# Fitting a nanobody to a DUF2384 protein

The surface this nanobody covers is a patch of helices and loops that mixes hydrophobic, aromatic and polar side chains. It belongs to a DUF2384 domain-containing protein from an Actinomycetes bacterium.

Target sequence: MVRKGQVVSARTAAAVSKAALRASEYLGLKQKEFAQIVGVSPTKVSHLWAADYQLNSSIKSERENSILFIRLFKSLDAVLSDKEAARVWLRGENTALGDSPFNLIQSIEGLVHVVNYLESQQRQMDQ

Starting nanobody: QVQLQESGGGLVQAGDSLRLSCTTSGSTSRIISVGWFRQAPGEEREFGASITGSRKTNYADSVKGRFTISRDNAKNTVYLQMNSLKAEDTAVYYCAASHDISLRDIEGYDYWGQGTQVTVSS

The two are predicted to dock like this:
Amino acid sequence: MVRKGQVVSARTAAAVSKAALRASEYLGLKQKEFAQIVGVSPTKVSHLWAADYQLNSSIKSERENSILFIRLFKSLDAVLSDKEAARVWLRGENTALGDSPFNLIQSIEGLVHVVNYLESQQRQMDQ
Amino acid sequence: QVQLQESGGGLVQAGDSLRLSCTTSGSTSRIISVGWFRQAPGEEREFGASITGSRKTNYADSVKGRFTISRDNAKNTVYLQMNSLKAEDTAVYYCAASHDISLRDIEGYDYWGQGTQVTVSS
């Protein structure tokens, strides 16, 4: 049984999935890395690329993690506007964060931390 | 390891222009931004301007409209064009480079040059 307010329209779920996949490809993530970040099981990840499965459809954690991941990408792109720089930043050791952003985003706590960091830096630019 | 080398400092009169250069060398593939900071006598080092590889720029309010930061990627060189110089612009100017997206924050810069003196006489 699906509770009212927890059901996301098929159009919205498709848009989230498409945005998350585009962000993953832009950042050079392997399917397994993407699956870990958004919390999709390995057996489901190939279905996502085949459009047989949609993020943000029935599992709240997948929806929330995918939205956070999309926010990460959008903020990083707003700051850098440079695909290669974004890929380098994501994987490099980061003194302010205490670990590489790539390692941090493997957990929900780290993903939130990195998103907050990026959005804070973006706000300094938008002044 | 990254090395930064500033040049172009000197003594000028108020109203004059001056262009500083910062050449980066070494392991530069992980440099995300290059910035200019300055330190007047008796003051703390402060942000002036910064530029990313994609040429996104940031300026301190005190220099906005008068200073222009630019880069020549083929020469690994970042320039600071300083126009309409004032006595208050007198400082040691430092080039700095960062592995991070901390474009304005001094603590986010990993490598520093030795500095070049700019003196603006009235």

Nothing here is measured in a laboratory: the structures are computed, and each effect is judged from the predicted interface.

All mutations are in the nanobody, whose binding loops are CDR1, CDR2 and CDR3. Initially, CDR1 meets target V88 and W89, CDR2 runs along target A78 to S81, and CDR3 reaches the area around target W89 and Y117.

## Trial 1

Problem: What do T52V and K56T, both in CDR2, do to the starting design?

Solution: They are expected to help, and both are kept. The long K56 reaches across target A78 to S81, whereas the compact threonine hydrogen-bonds to the V79 backbone and stays against V79 and M125. Position 52 only grazes target V79 and L80 either way. Binder S54 trades its hydrogen bond to target L80 for one to D82, so the loop may sit better, though neither mutation can be credited alone.

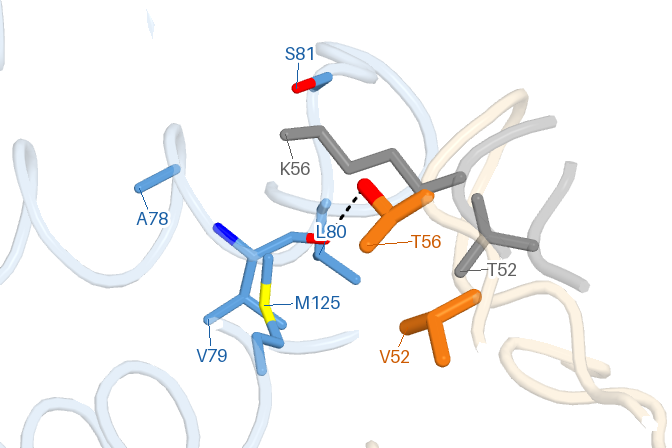
K56T and T52V, with old side chains in gray and new ones in orange, beside target V79, L80, S81 and M125 in blue. These views use one predicted model apiece and draw its polar contacts as dashes; the discussion ignores those that don't recur across predictions.

## Trial 2

Problem: How does the design respond to S54T in CDR2 and I101L in CDR3?

Solution: This pair is expected to hurt and is dropped. T54 still hydrogen-bonds to target D82, but lacks serine's backbone bond and close fit there. Leucine keeps isoleucine's contacts with target V79, L80, W89 and Q121, even adding a backbone hydrogen bond to Q121. The cost may lie at D82 or in leucine's different branching.

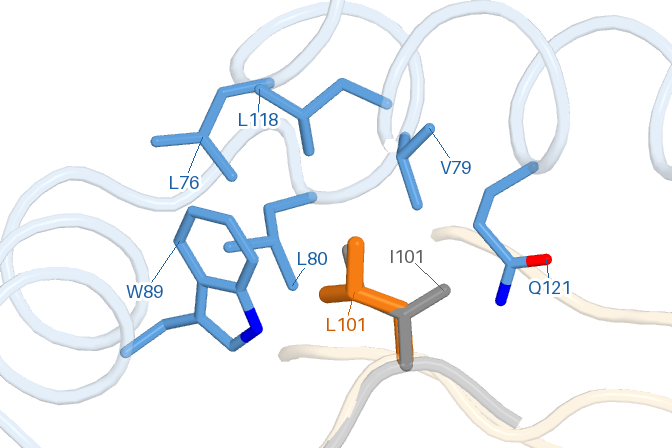
I101L among target V79, L80, W89 and Q121.

## Trial 3

Problem: What follows from S54M in CDR2 with D100T in CDR3?

Solution: They are expected to hurt badly, so the trial 1 design stays. Methionine lies against target D82 without serine's hydrogen bonds. T100 retains aspartate's bonds to target W89 and N94 but misses Y117, plausibly because a hydroxyl cannot span as many partners as a carboxylate.

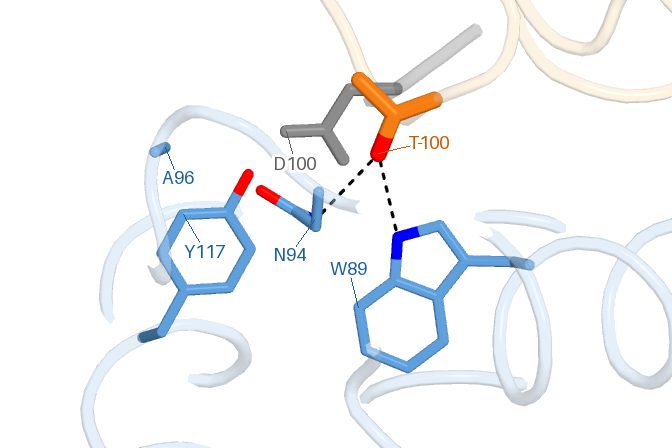
D100T with target W89, N94 and Y117.

## Trial 4

Problem: CDR3 receives H99R and S102P. What is the effect?

Solution: The mutations are expected to help, and both carry forward. Arginine, like histidine, only brushes target W89. Proline comes just within reach of target Q121, where serine has no lasting contact. The backbone of neighboring binder I101 gains a hydrogen bond to Q121, suggesting that proline's rigid ring may favor a useful loop shape.

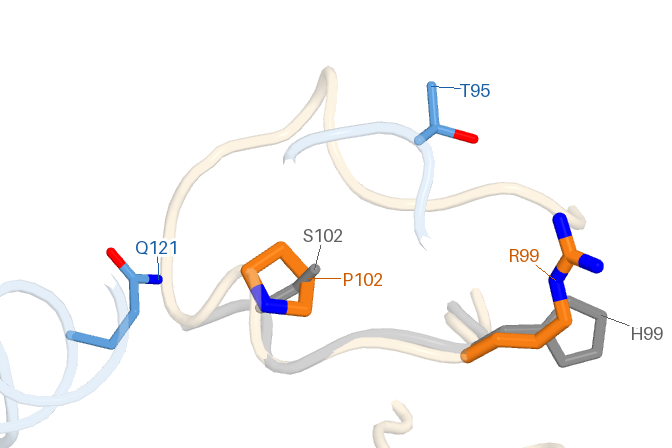
H99R and S102P near target T95 and Q121.

## Trial 5

Problem: What if T56S in CDR2 accompanies the reversions V52T and R99H?

Solution: The combination is expected to hurt, leaving trial 4 as the best design so far. Serine loses threonine's hydrogen bond to the target V79 backbone and its contact with M125; perhaps threonine's methyl group helps position the hydroxyl. Positions 52 and 99 remain marginal contacts, while binder I101 loses its bond to target Q121.

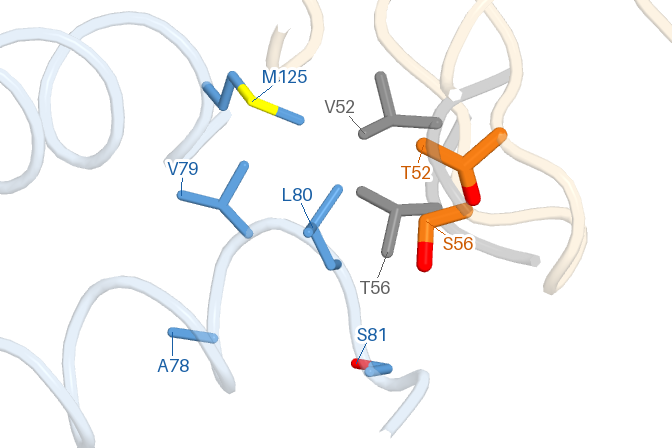
T56S and V52T beside target V79, L80 and M125.

## Trial 6

Problem: How do V34M in CDR1, S54R in CDR2 and L103G in CDR3 fare together?

Solution: They are expected to help, and the set is adopted. Position 54 exchanges a backbone hydrogen bond to target D82 for a backbone-to-backbone bond with L80, and the arginine rests against S81. Glycine gives up leucine's packing against target Q121, Q124 and M125. Binder V52 and N58 now meet M125, and framework K64 forms a salt bridge with target D126. Removing leucine may make room for CDR2, although these mutations are not separated. Position 34 makes no consistent contact before or after.

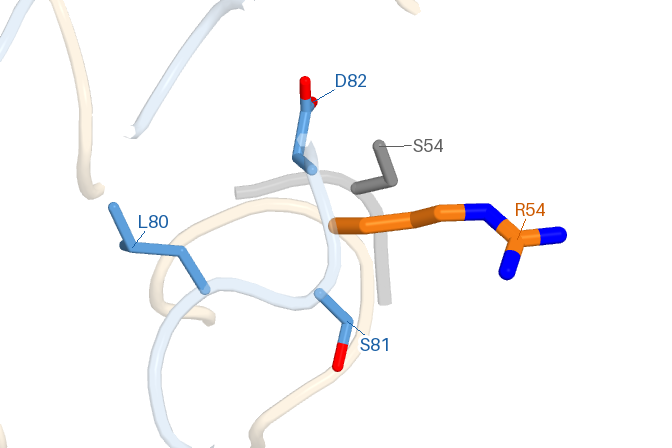
S54R alongside target L80, S81 and D82.

## Trial 7

Problem: What happens with R30Y in CDR1, N58R in CDR2 and P102H in CDR3?

Solution: These are expected to hurt greatly and are discarded. R58 gains a salt bridge to target D126 and shifts asparagine's hydrogen bond from the D126 backbone to that of M125. However, binder Y59 loses its bond to D126, and binder R54 lets go of target L80 and S81. Y30 keeps little of arginine's contact with target V88, while H102, like proline, only grazes Q121. An added salt bridge does not guarantee a better interface.

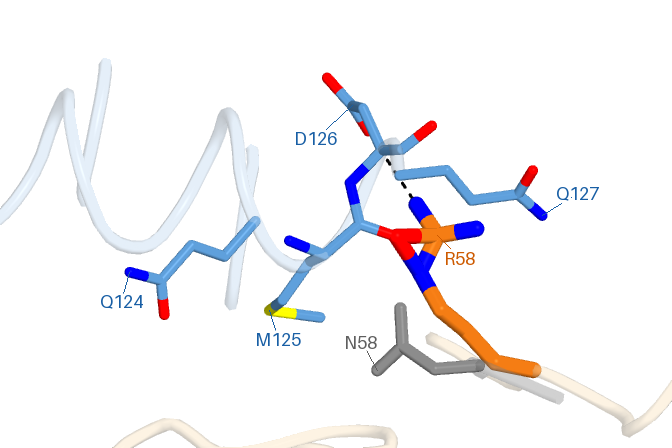
N58R beside target Q124, M125, D126 and Q127.

## Trial 8

Problem: Where do N58G in CDR2, plus D100S and I101Y in CDR3, lead?

Solution: They are expected to hurt severely, and none is kept. The variant cannot be placed reliably, so its contacts are unknown. Beforehand, N58 meets target M125 and D126, D100 bonds to target W89, N94 and Y117, and I101 sits against target V79 and Q121. Serine may be too short and tyrosine too bulky for those roles.

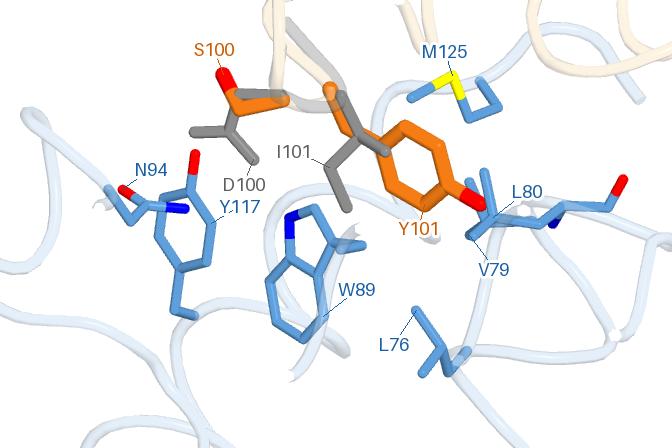
I101Y and D100S laid onto the earlier design's pose, with target V79, W89, N94 and Y117.

## Trial 9

Problem: What about R54V in CDR2 with R99M and D100S in CDR3?

Solution: This set is also expected to hurt severely and is rejected. No dependable arrangement emerges to explain why. The mutations replace R54 beside target L80 and S81, the peripheral R99, and D100 with its hydrogen bonds. D100S, shared with trial 8, is a reasonable suspect.

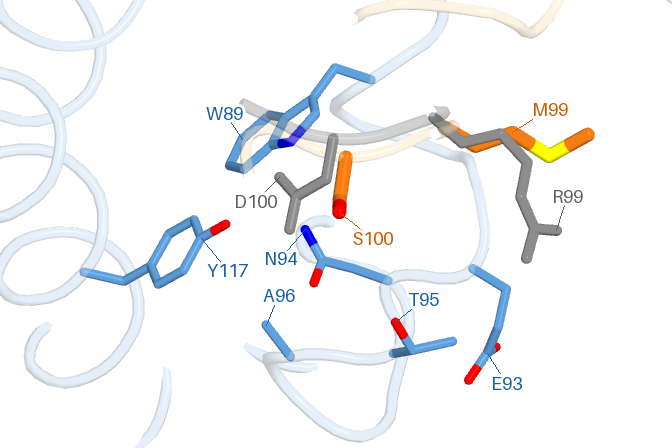
D100S and R99M with target W89, N94, T95 and Y117.

## Trial 10

Problem: How does R30G in CDR1 combine with the CDR3 reversion G103L?

Solution: Together they are expected to hurt, so the trial 6 design stands. Leucine regains target Q121, Q124 and M125, while binder V52 leaves M125 and binder R54 loses its bond with target L80. That fits the idea of leucine competing with CDR2 for space. Yet G30 also surrenders most of arginine's contact with target V88, so the cause is uncertain.

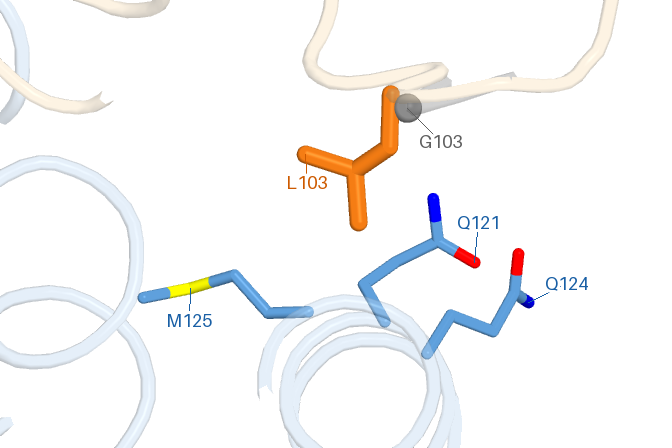
G103L beside target Q121, Q124 and M125.

## Trial 11

Problem: What do the adjacent CDR2 mutations N58T and Y59E do?

Solution: They are expected to hurt and are set aside. Threonine loses asparagine's hydrogen bond to the target D126 backbone and only skims M125. Position 59 loses its own backbone bond to D126, and binder K64's salt bridge disappears. Glutamate may be repelled by the acidic D126.

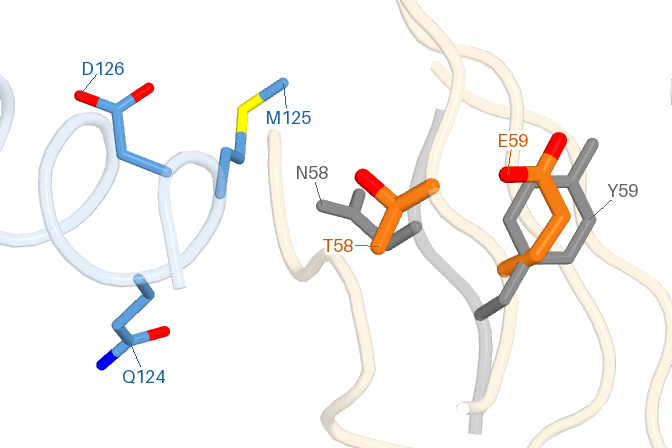
N58T and Y59E near target Q124, M125 and D126.

## Trial 12

Problem: What results from R30G in CDR1, N58L in CDR2 and D105N in CDR3?

Solution: The trio is expected to hurt considerably and is not retained. Leucine keeps the contact with target M125, but its side chain cannot replace asparagine's hydrogen bond to D126. G30 scarcely reaches target V88, and binder I32 loses A85 and V88, suggesting a looser CDR1. Neither residue at 105 has a stable target contact.

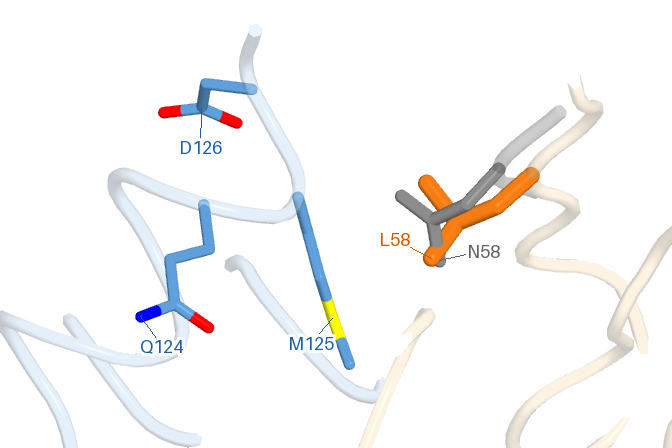
N58L next to target Q124, M125 and D126.

## Trial 13

Problem: CDR3 takes D100S, I101M and R104N. How does the design fare?

Solution: The mutations are expected to hurt sharply and are dropped. The modelled placement is too uncertain to read new contacts. Along with altering D100's hydrogen-bonding group and I101's hydrophobic shape, they remove the charge that pairs R104 with target D126; any of these could matter.

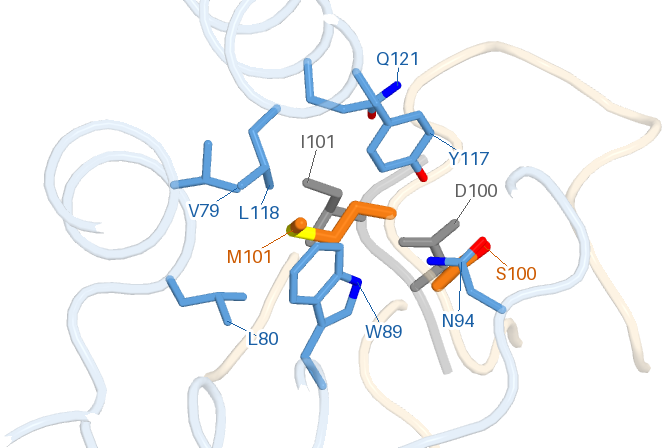
I101M and D100S among target V79, W89, N94, Y117 and Q121.

## Trial 14

Problem: What is the effect of S29A in CDR1 with Y59D in CDR2?

Solution: They are expected to hurt a great deal, and neither is kept. Position 29 only brushes target V88 in either form. D59 loses the backbone bond to target D126, binder N58 leaves M125, and binder R54 shifts from L80 and S81 to D82. As in trial 11, an acid at 59 may be poorly suited to the neighborhood of D126.

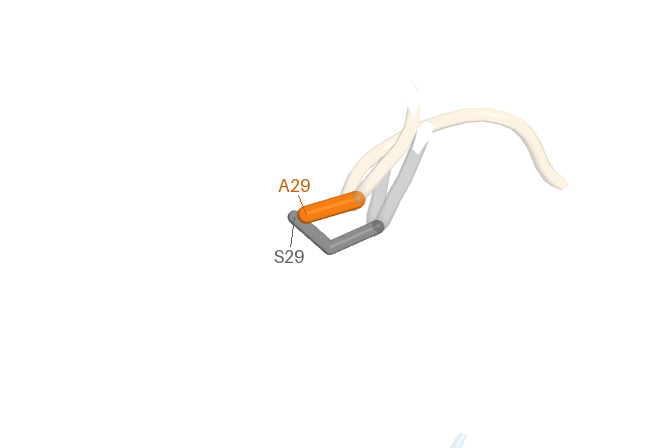
S29A, with no target residue close enough to be drawn.

## Trial 15

Problem: What do R55S and T57V do in CDR2?

Solution: They are expected to make little difference, so the best design so far is unchanged. Serine keeps only a trace of arginine's contact with target S81, and position 57 stays at the fringe of D126. Binder I32 also loses target A85 and V88, so these contacts appear dispensable here.

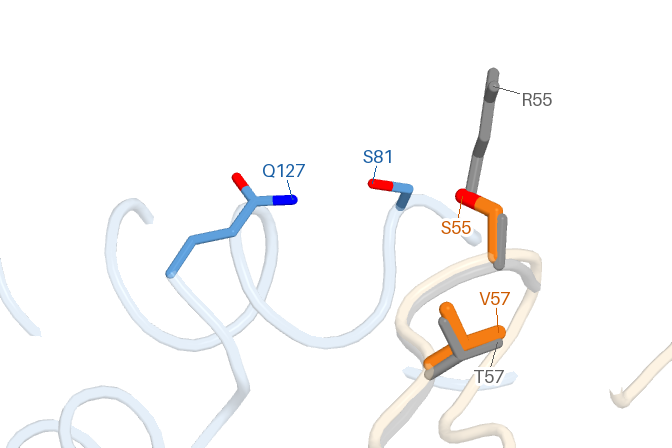
R55S and T57V near target S81 and Q127.

## The resulting design

The overall best comes from trial 6 and carries V34M, T52V, S54R, K56T, H99R, S102P and L103G. Together these are expected to help greatly relative to the start, and the interface is predicted with confidence.

Final nanobody: QVQLQESGGGLVQAGDSLRLSCTTSGSTSRIISMGWFRQAPGEEREFGASIVGRRTTNYADSVKGRFTISRDNAKNTVYLQMNSLKAEDTAVYYCAASRDIPGRDIEGYDYWGQGTQVTVSS

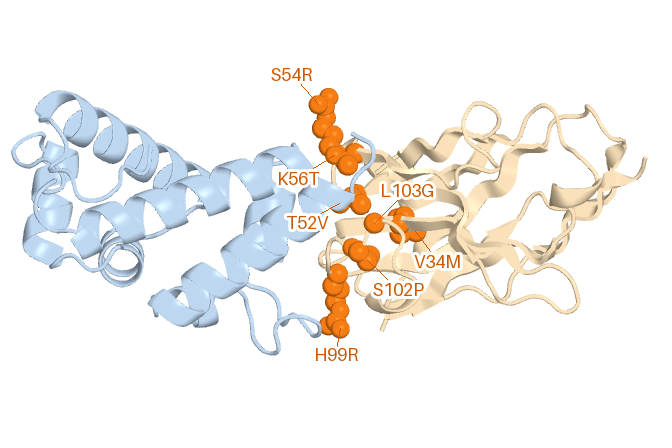
The whole final complex, with the target pale blue, the binder pale orange and side chains that differ from the start as orange spheres.

## What this target wants

Because the mutations come in groups, preferences at single positions are inferences. In CDR3, the predictions favor aspartate at 100, hydrogen-bonding to target W89, N94 and Y117, and hydrophobic isoleucine at 101, against V79 and Q121. Rigid proline at 102 and tiny glycine at 103 accompany them.

In CDR2, they favor valine at 52 against target M125, arginine at 54 along L80 and S81, and threonine at 56 bonding to the V79 backbone. Asparagine at 58 both meets M125 and bonds to D126, which also engages the binder's Y59 backbone and its positively charged K64 and R104. In CDR1, R30 covers target V88.

The predictions disfavor sets that replace binder R30, N58, D100 or I101, put an acid at 59, or restore bulky leucine at 103.